Student: The target is a TFIIB-type zinc ribbon-containing protein from Bacteroidota.

Target sequence: MFCPKCKAENFSEEGTVNGRSLYSCSVCGFNLTIPVLQDSENIETKREAIILHYAGYCVEDIVLLTGFELEVVEGLIEGLPAE

Starting binder: SLLMKAMKQLEKEVNKVKDDSMKELEKAMKKNPNFSIKDLQKIIKKAANKAKDAFKKQIENLSNNDIQMLYQFFLRLIRRMTYKIFELFLDLMQ

The predicted pose of the binder on its target:
Amino acid sequence: MFCPKCKAENFSEEGTVNGRSLYSCSVCGFNLTIPVLQDSENIETKREAIILHYAGYCVEDIVLLTGFELEVVEGLIEGLPAE
Amino acid sequence: SLLMKAMKQLEKEVNKVKDDSMKELEKAMKKNPNFSIKDLQKIIKKAANKAKDAFKKQIENLSNNDIQMLYQFFLRLIRRMTYKIFELFLDLMQ
Repeated sequence: MFCPKCKAENFSEEGTVNGRSLYSCSVCGFNLTIPVLQDSENIETKREAIILHYAGYCVEDIVLLTGFELEVVEGLIEGLPAE
Repeated sequence: SLLMKAMKQLEKEVNKVKDDSMKELEKAMKKNPNFSIKDLQKIIKKAANKAKDAFKKQIENLSNNDIQMLYQFFLRLIRRMTYKIFELFLDLMQ
């Protein structure tokens, strides 16, 4: 995943703090908190994640863009037909 | 405020990227009757990269707290841009 400050692909989740995922760049030290997804049963939000998959976003970027948990995004994609 | 100005400018730049990408999509689909979802993905990836560059320019003079708020706004802009381009692709496939 790219760091928004330095563009290095070393921007990753380090944990959860107070219901927010902590992301940090190991190259430049930039850090960010993102809300953890509260409701993975929302059909409209699931549709958005599926659209992002077909648009070519990787699982990690879909997690970041939607706020879904990794397991939820992986499950949605596994249930889709190949291309 | 500096944050409000950055948000307004970022939205303007991302909307321009979206509009340019939608024009590129229309042109590419007219030129190539075999245009595929992989071709769409290339257009969207290029658009996302241009939007990232616009975001990086806006954070140069912002505090860390303001950068966090701008990044949340940026993620919403990226989702909206992607959805609009994808919707156009589906409409043109009709």

Tutor: All structures and binding changes here are computational predictions, not measurements.

Student: Does changing the binder's Arg79 to Ile and Thr82 to Trp hurt or help binding?

Tutor: It hurts predicted binding badly. In the starting binder, which remains our template, Arg79 forms a salt bridge with target Glu48, and Thr82 hydrogen-bonds to target Tyr57. The mutant cannot be placed reliably on the target, and the pair alone cannot tell us which change is responsible.

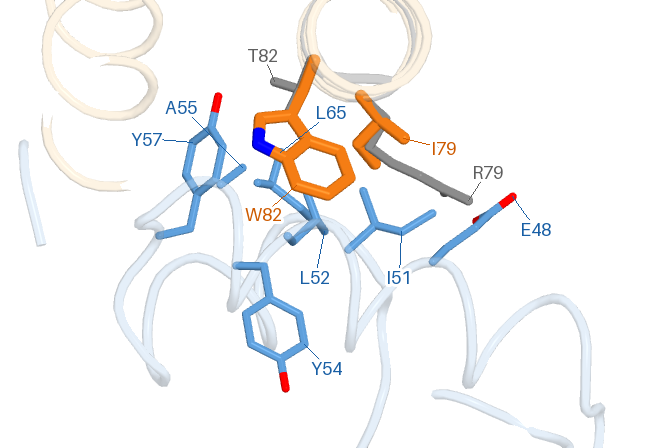
Arg79 to Ile and Thr82 to Trp, overlaid on the template's pose, with old side chains gray, new ones orange and target residues, including Glu48 and Tyr57, blue. Only one of the repeated predictions is pictured each time, with dashes for its possible hydrogen bonds; a bond that most other predictions lack is treated as absent in the text.

Student: Does Lys56 to Phe make the binder stickier?

Tutor: Yes, it is predicted to be stickier, and becomes the template. Lysine touches only target Lys7, while the ring also reaches Phe2 and Pro4, probably covering that nonpolar patch better.

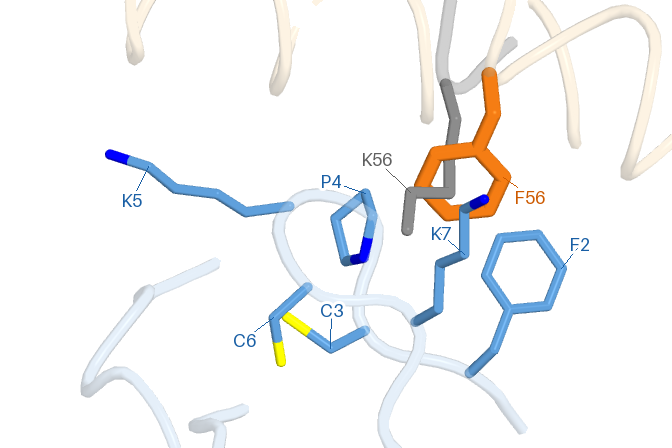
Lys56 to Phe beside target Phe2, Pro4 and Lys7.

Student: Does Tyr83 to Met leave affinity intact?

Tutor: Predicted affinity actually increases, so we keep it. Tyrosine hydrogen-bonds to target Arg47 and touches Ile51. Methionine gives up that bond and lies against target Glu48, Ile51 and Leu52, suggesting that a flexible nonpolar chain fits this helix better.

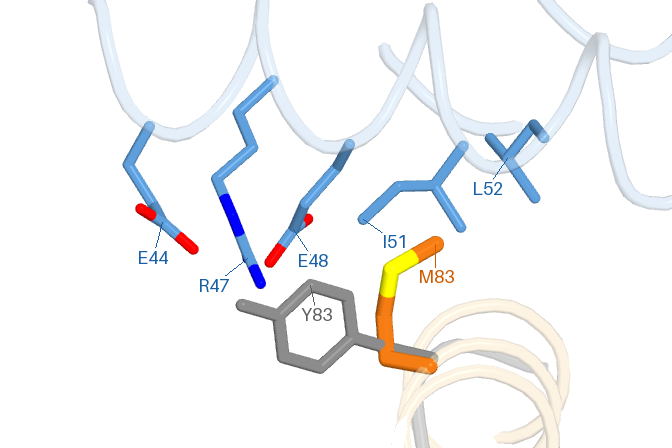
Tyr83 to Met beside target Arg47, Glu48, Ile51 and Leu52.

Student: Does Tyr71 to Ile hurt or help?

Tutor: It hurts predicted binding, so tyrosine stays. Isoleucine retains target Pro4 and Leu32 and adds Phe30, but loses Leu64 and Phe2, including a hydrogen bond to the latter's backbone. It seems too short to span the site.

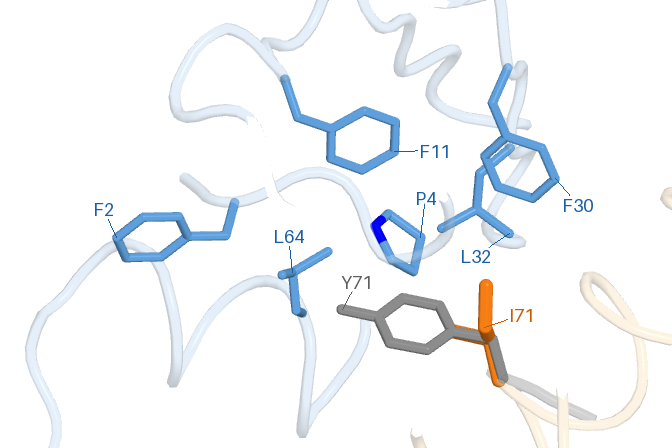
Tyr71 to Ile among target Phe2, Pro4, Leu32 and Leu64.

Student: Is the binder stickier with Gln68 to Ile and Phe74 to Gln?

Tutor: No, about equally sticky in the model, and the template stands. Ile68 trades a hydrogen bond to target Thr33's backbone for contact with Phe30, while Gln74 only grazes target Phe2, where the ring rested. A gain could be masking a loss.

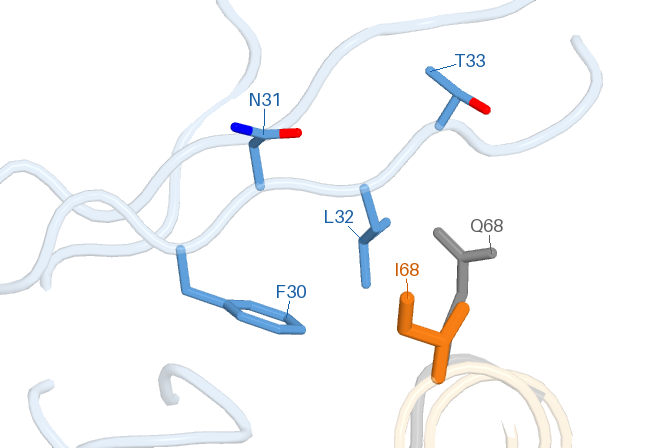
Gln68 to Ile near target Phe30, Leu32 and Thr33.

Student: Is affinity preserved with Phe55 to Tyr?

Tutor: Computed affinity actually rises sharply, making this the template. Phenylalanine touches target Phe2 and Pro4; tyrosine stays on Pro4 and hydrogen-bonds to its backbone. The added hydroxyl plausibly anchors this loop, though other contacts shift too, with binder Ile59 now meeting target Lys5.

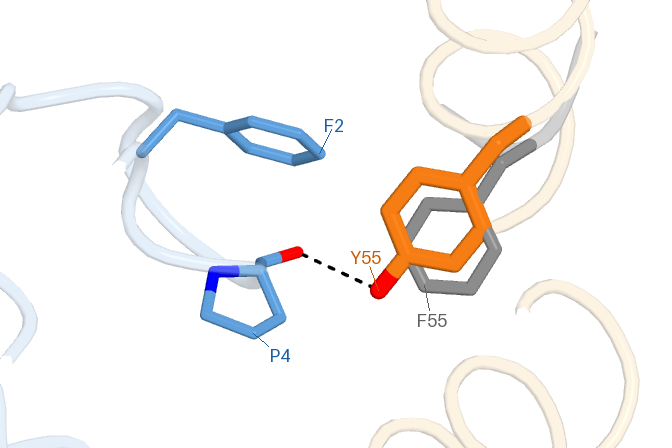
Phe55 to Tyr beside target Phe2 and Pro4.

Student: Do Met83 to Glu and Phe86 to Leu help or hurt?

Tutor: They hurt predicted binding greatly, and neither is kept. Glutamate loses methionine's steady hold on the target helix, and leucine keeps target Ile51 but loses Tyr54 and Ala55. Both reduce nonpolar packing, so either could be to blame.

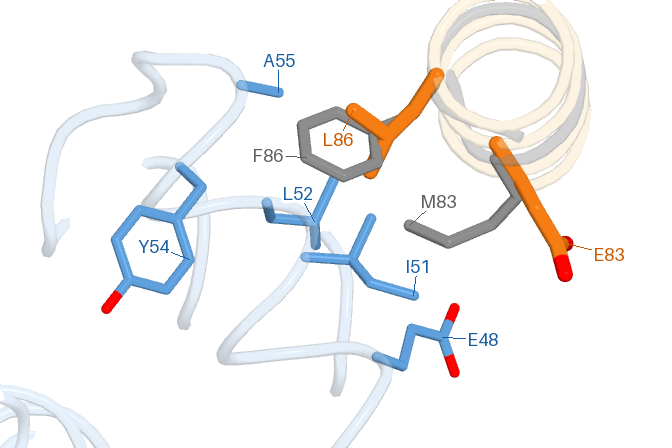
Met83 to Glu and Phe86 to Leu facing target Ile51, Leu52 and Tyr54.

Student: Does Gln41 to Arg make it stickier?

Tutor: No, predicted stickiness is about equal, so glutamine stays. Both hydrogen-bond to target Tyr54's backbone and touch Ala55 and Gly56, and the added charge gains no partner.

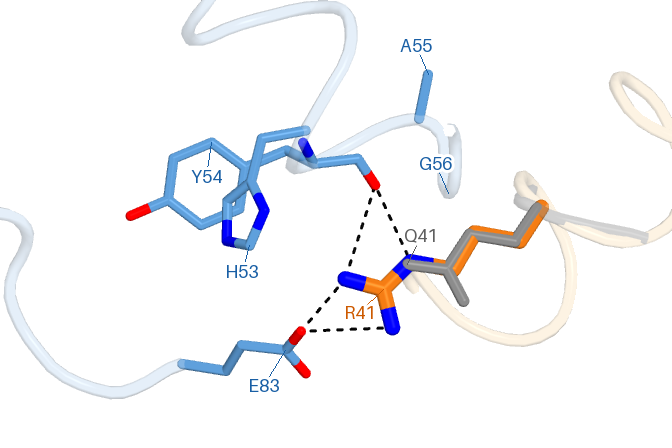
Gln41 to Arg near target Tyr54, Ala55 and Gly56.

Student: Does Gln41 to Val leave affinity intact?

Tutor: Yes, modelled affinity is intact, and the template is unchanged. Valine still touches target Ala55 and Gly56 without the backbone hydrogen bond, which suggests that bond contributes little.

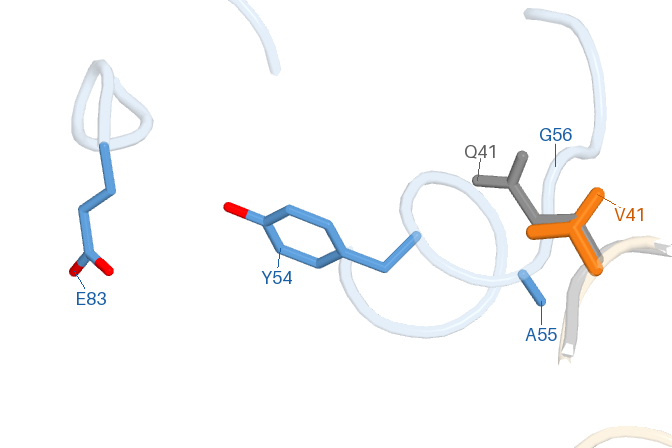
Gln41 to Val near target Tyr54, Ala55 and Gly56.

Student: Do Gln68 to Ala and Phe74 to Tyr hurt or help?

Tutor: They help predicted binding, and both enter the template. Ala68 keeps target Leu32, giving up Phe30 and a hydrogen bond to Asn31's backbone. Tyr74 rests against target Phe2, which phenylalanine only brushes in the preceding template. That closer contact may matter, but the credit belongs to the pair.

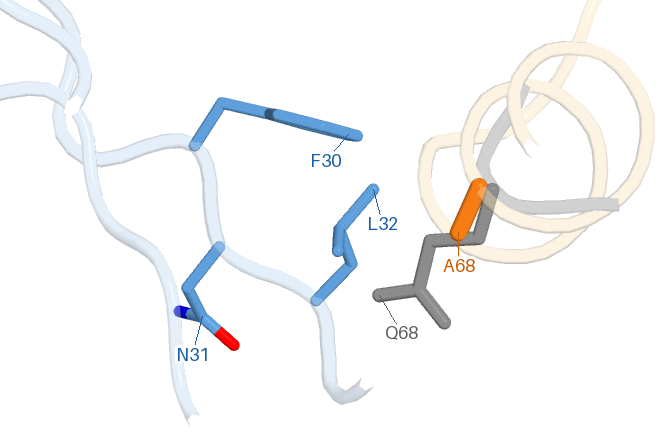
Gln68 to Ala beside target Phe30, Asn31 and Leu32.

Student: Is Asn64 to Glu any stickier?

Tutor: No, it is predicted to be about as sticky, and is not adopted. A hydrogen bond to target Lys5 becomes a salt bridge, while Phe30 contact persists. The cost of drawing charges out of water may offset their attraction.

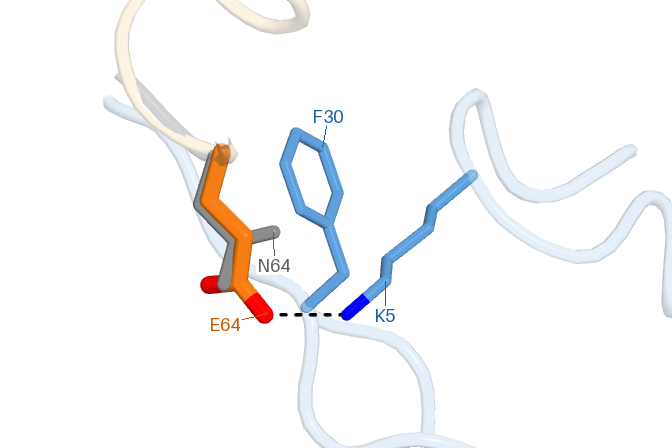
Asn64 to Glu beside target Lys5 and Phe30.

Student: Does Thr82 to Arg leave affinity intact?

Tutor: No, predicted affinity drops steeply, so threonine stays. It fits against target Leu52 and Tyr57, hydrogen-bonding to the latter. A long, charged chain probably suits that spot poorly, but the mutant has no reliable bound structure to inspect.

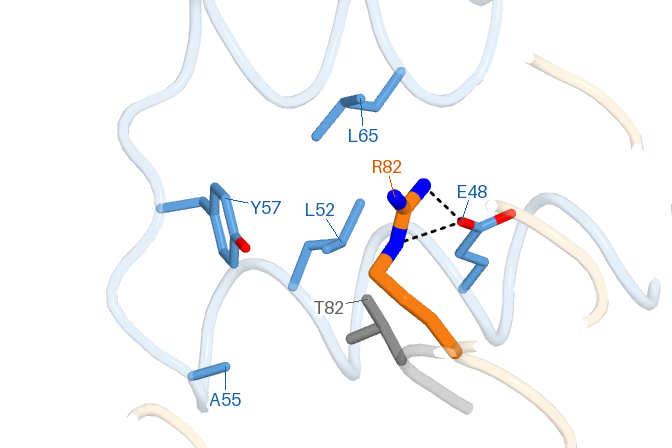
Thr82 to Arg with target Leu52, Tyr57 and Leu65.

Student: Do Ile37 to Arg and Tyr71 to Leu help or hurt?

Tutor: They hurt predicted binding severely and are dropped. Arg37 keeps target Tyr54 and adds a salt bridge and backbone hydrogen bond with the target's Glu83. Leu71 holds only target Pro4, losing Phe2, Leu32 and Leu64. The earlier isoleucine mutant points to the missing tyrosine, though Arg37 may contribute.

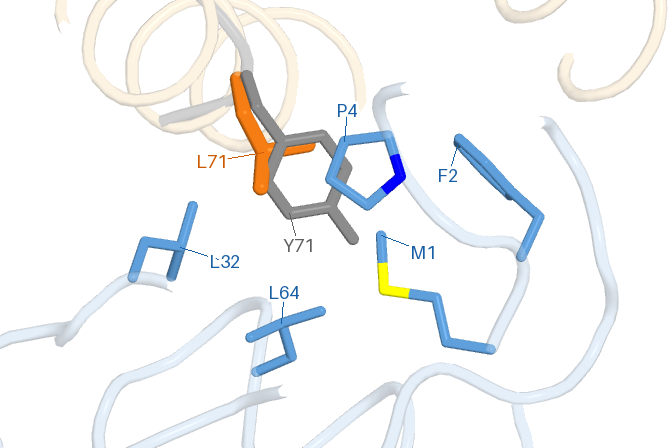
Tyr71 to Leu among target Phe2, Pro4, Leu32 and Leu64.

Student: Does Gln72 to Met make the binder stickier?

Tutor: No, expected binding is about the same, so the template stands. Glutamine touches target Ile34, whereas methionine only skims Thr33 and Pro35. The position appears peripheral.

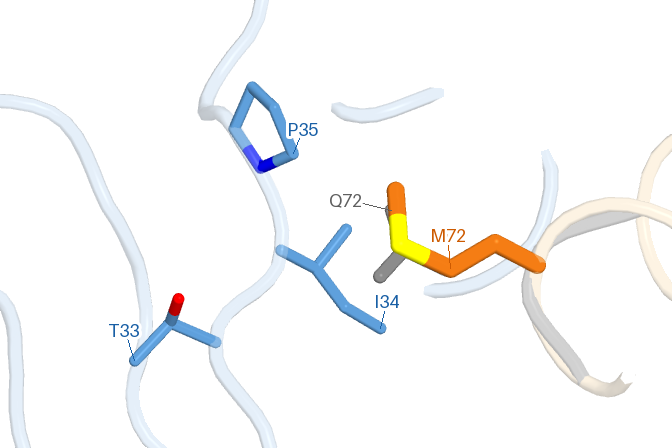
Gln72 to Met near target Thr33, Ile34 and Pro35.

Student: Is affinity preserved with Ile59 to Val and Arg79 to Leu?

Tutor: Yes, predicted affinity holds, though neither is carried forward. Val59 largely withdraws from target Lys5. Leu79 loses the salt bridge to target Glu48 and a hydrogen bond to Leu65's backbone, instead lying against Glu48 and Leu52. Packing may compensate for those polar bonds.

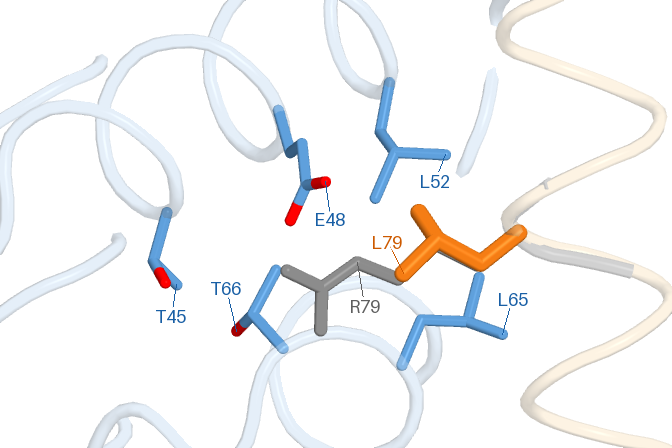
Arg79 to Leu near target Glu48, Leu52 and Leu65.

Student: Does Asn64 to Asp hurt or help?

Tutor: Neither, by prediction, so asparagine stays. Like glutamate, aspartate keeps target Phe30 and turns the hydrogen bond with Lys5 into a salt bridge. Negative charge seems to offer no advantage at either length.

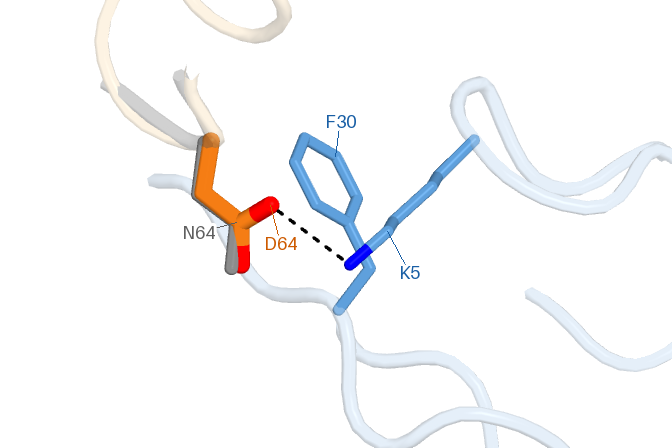
Asn64 to Asp beside target Lys5 and Phe30.

Student: Does Leu75 to Phe make it stickier?

Tutor: No, it is modelled as far less sticky, and leucine stays. Both touch target Leu64 and Leu65, and binder Tyr71 even gains a hydrogen bond to target Phe2's backbone. The contacts don't explain the loss; crowding by the ring is one possibility.

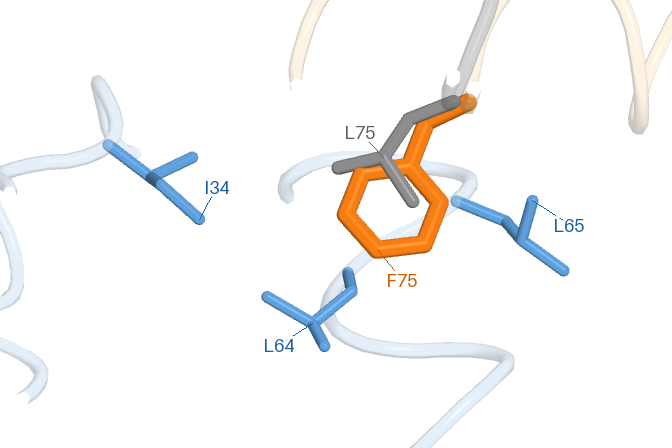
Leu75 to Phe beside target Ile34, Leu64 and Leu65.

Student: Does Gln41 to Thr leave affinity intact?

Tutor: Yes, computed affinity is intact, with no change of template. Threonine keeps only target Ala55, losing Gly56 and the bond to Tyr54's backbone. As with valine, that bond looks dispensable.

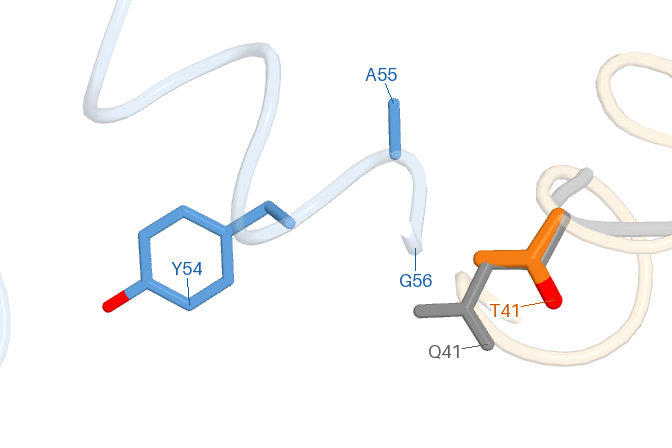
Gln41 to Thr near target Tyr54, Ala55 and Gly56.

Student: Does Thr82 to Phe help or hurt?

Tutor: It hurts predicted binding greatly and is rejected. The ring still touches target Leu52 and Tyr57 but loses the hydrogen bond. Binder Ile37, Ile67 and Leu75 also lose contacts, as though the bulk wedges the proteins apart. That would fit the arginine and tryptophan mutants too.

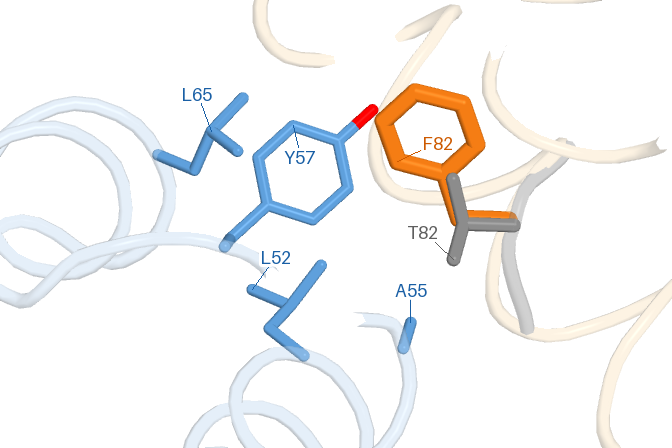
Thr82 to Phe beside target Leu52, Tyr57 and Leu65.

Student: Which design ranks best overall?

Tutor: The template carrying Phe55 to Tyr, Lys56 to Phe, Gln68 to Ala, Phe74 to Tyr and Tyr83 to Met. It is predicted to bind far better than the start, with a confidently modelled interface.

Its sequence: SLLMKAMKQLEKEVNKVKDDSMKELEKAMKKNPNFSIKDLQKIIKKAANKAKDAYFKQIENLSNNDIAMLYQFYLRLIRRMTMKIFELFLDLMQ

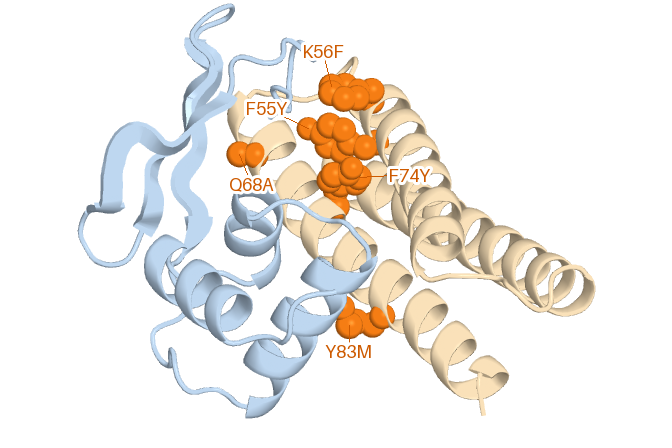
The final complex, with the target pale blue, the binder pale orange and side chains differing from the start as orange spheres.

Student: What does this target want from a binder?

Tutor: Around target Phe2 and Pro4, the predictions favor aromatic binder residues: Tyr55 to bond to the backbone, Phe56 to cover the patch, and Tyr71 to reach across to target Leu32 and Leu64. Binder Tyr74 and Ala68 are favored as a pair. Against the target's helices, the predictions favor leucine at binder position 75, small, hydrogen-bonding threonine at 82 and flexible, nonpolar methionine at 83, probably supported by Phe86.

Binder positions 41, 64 and 72 tolerate the changes tried, and added salt bridges bring no evident predicted gain. The predictions argue against bulky residues at 82, phenylalanine at 75, shorter aliphatic chains at 71, and glutamate at 83 combined with leucine at 86.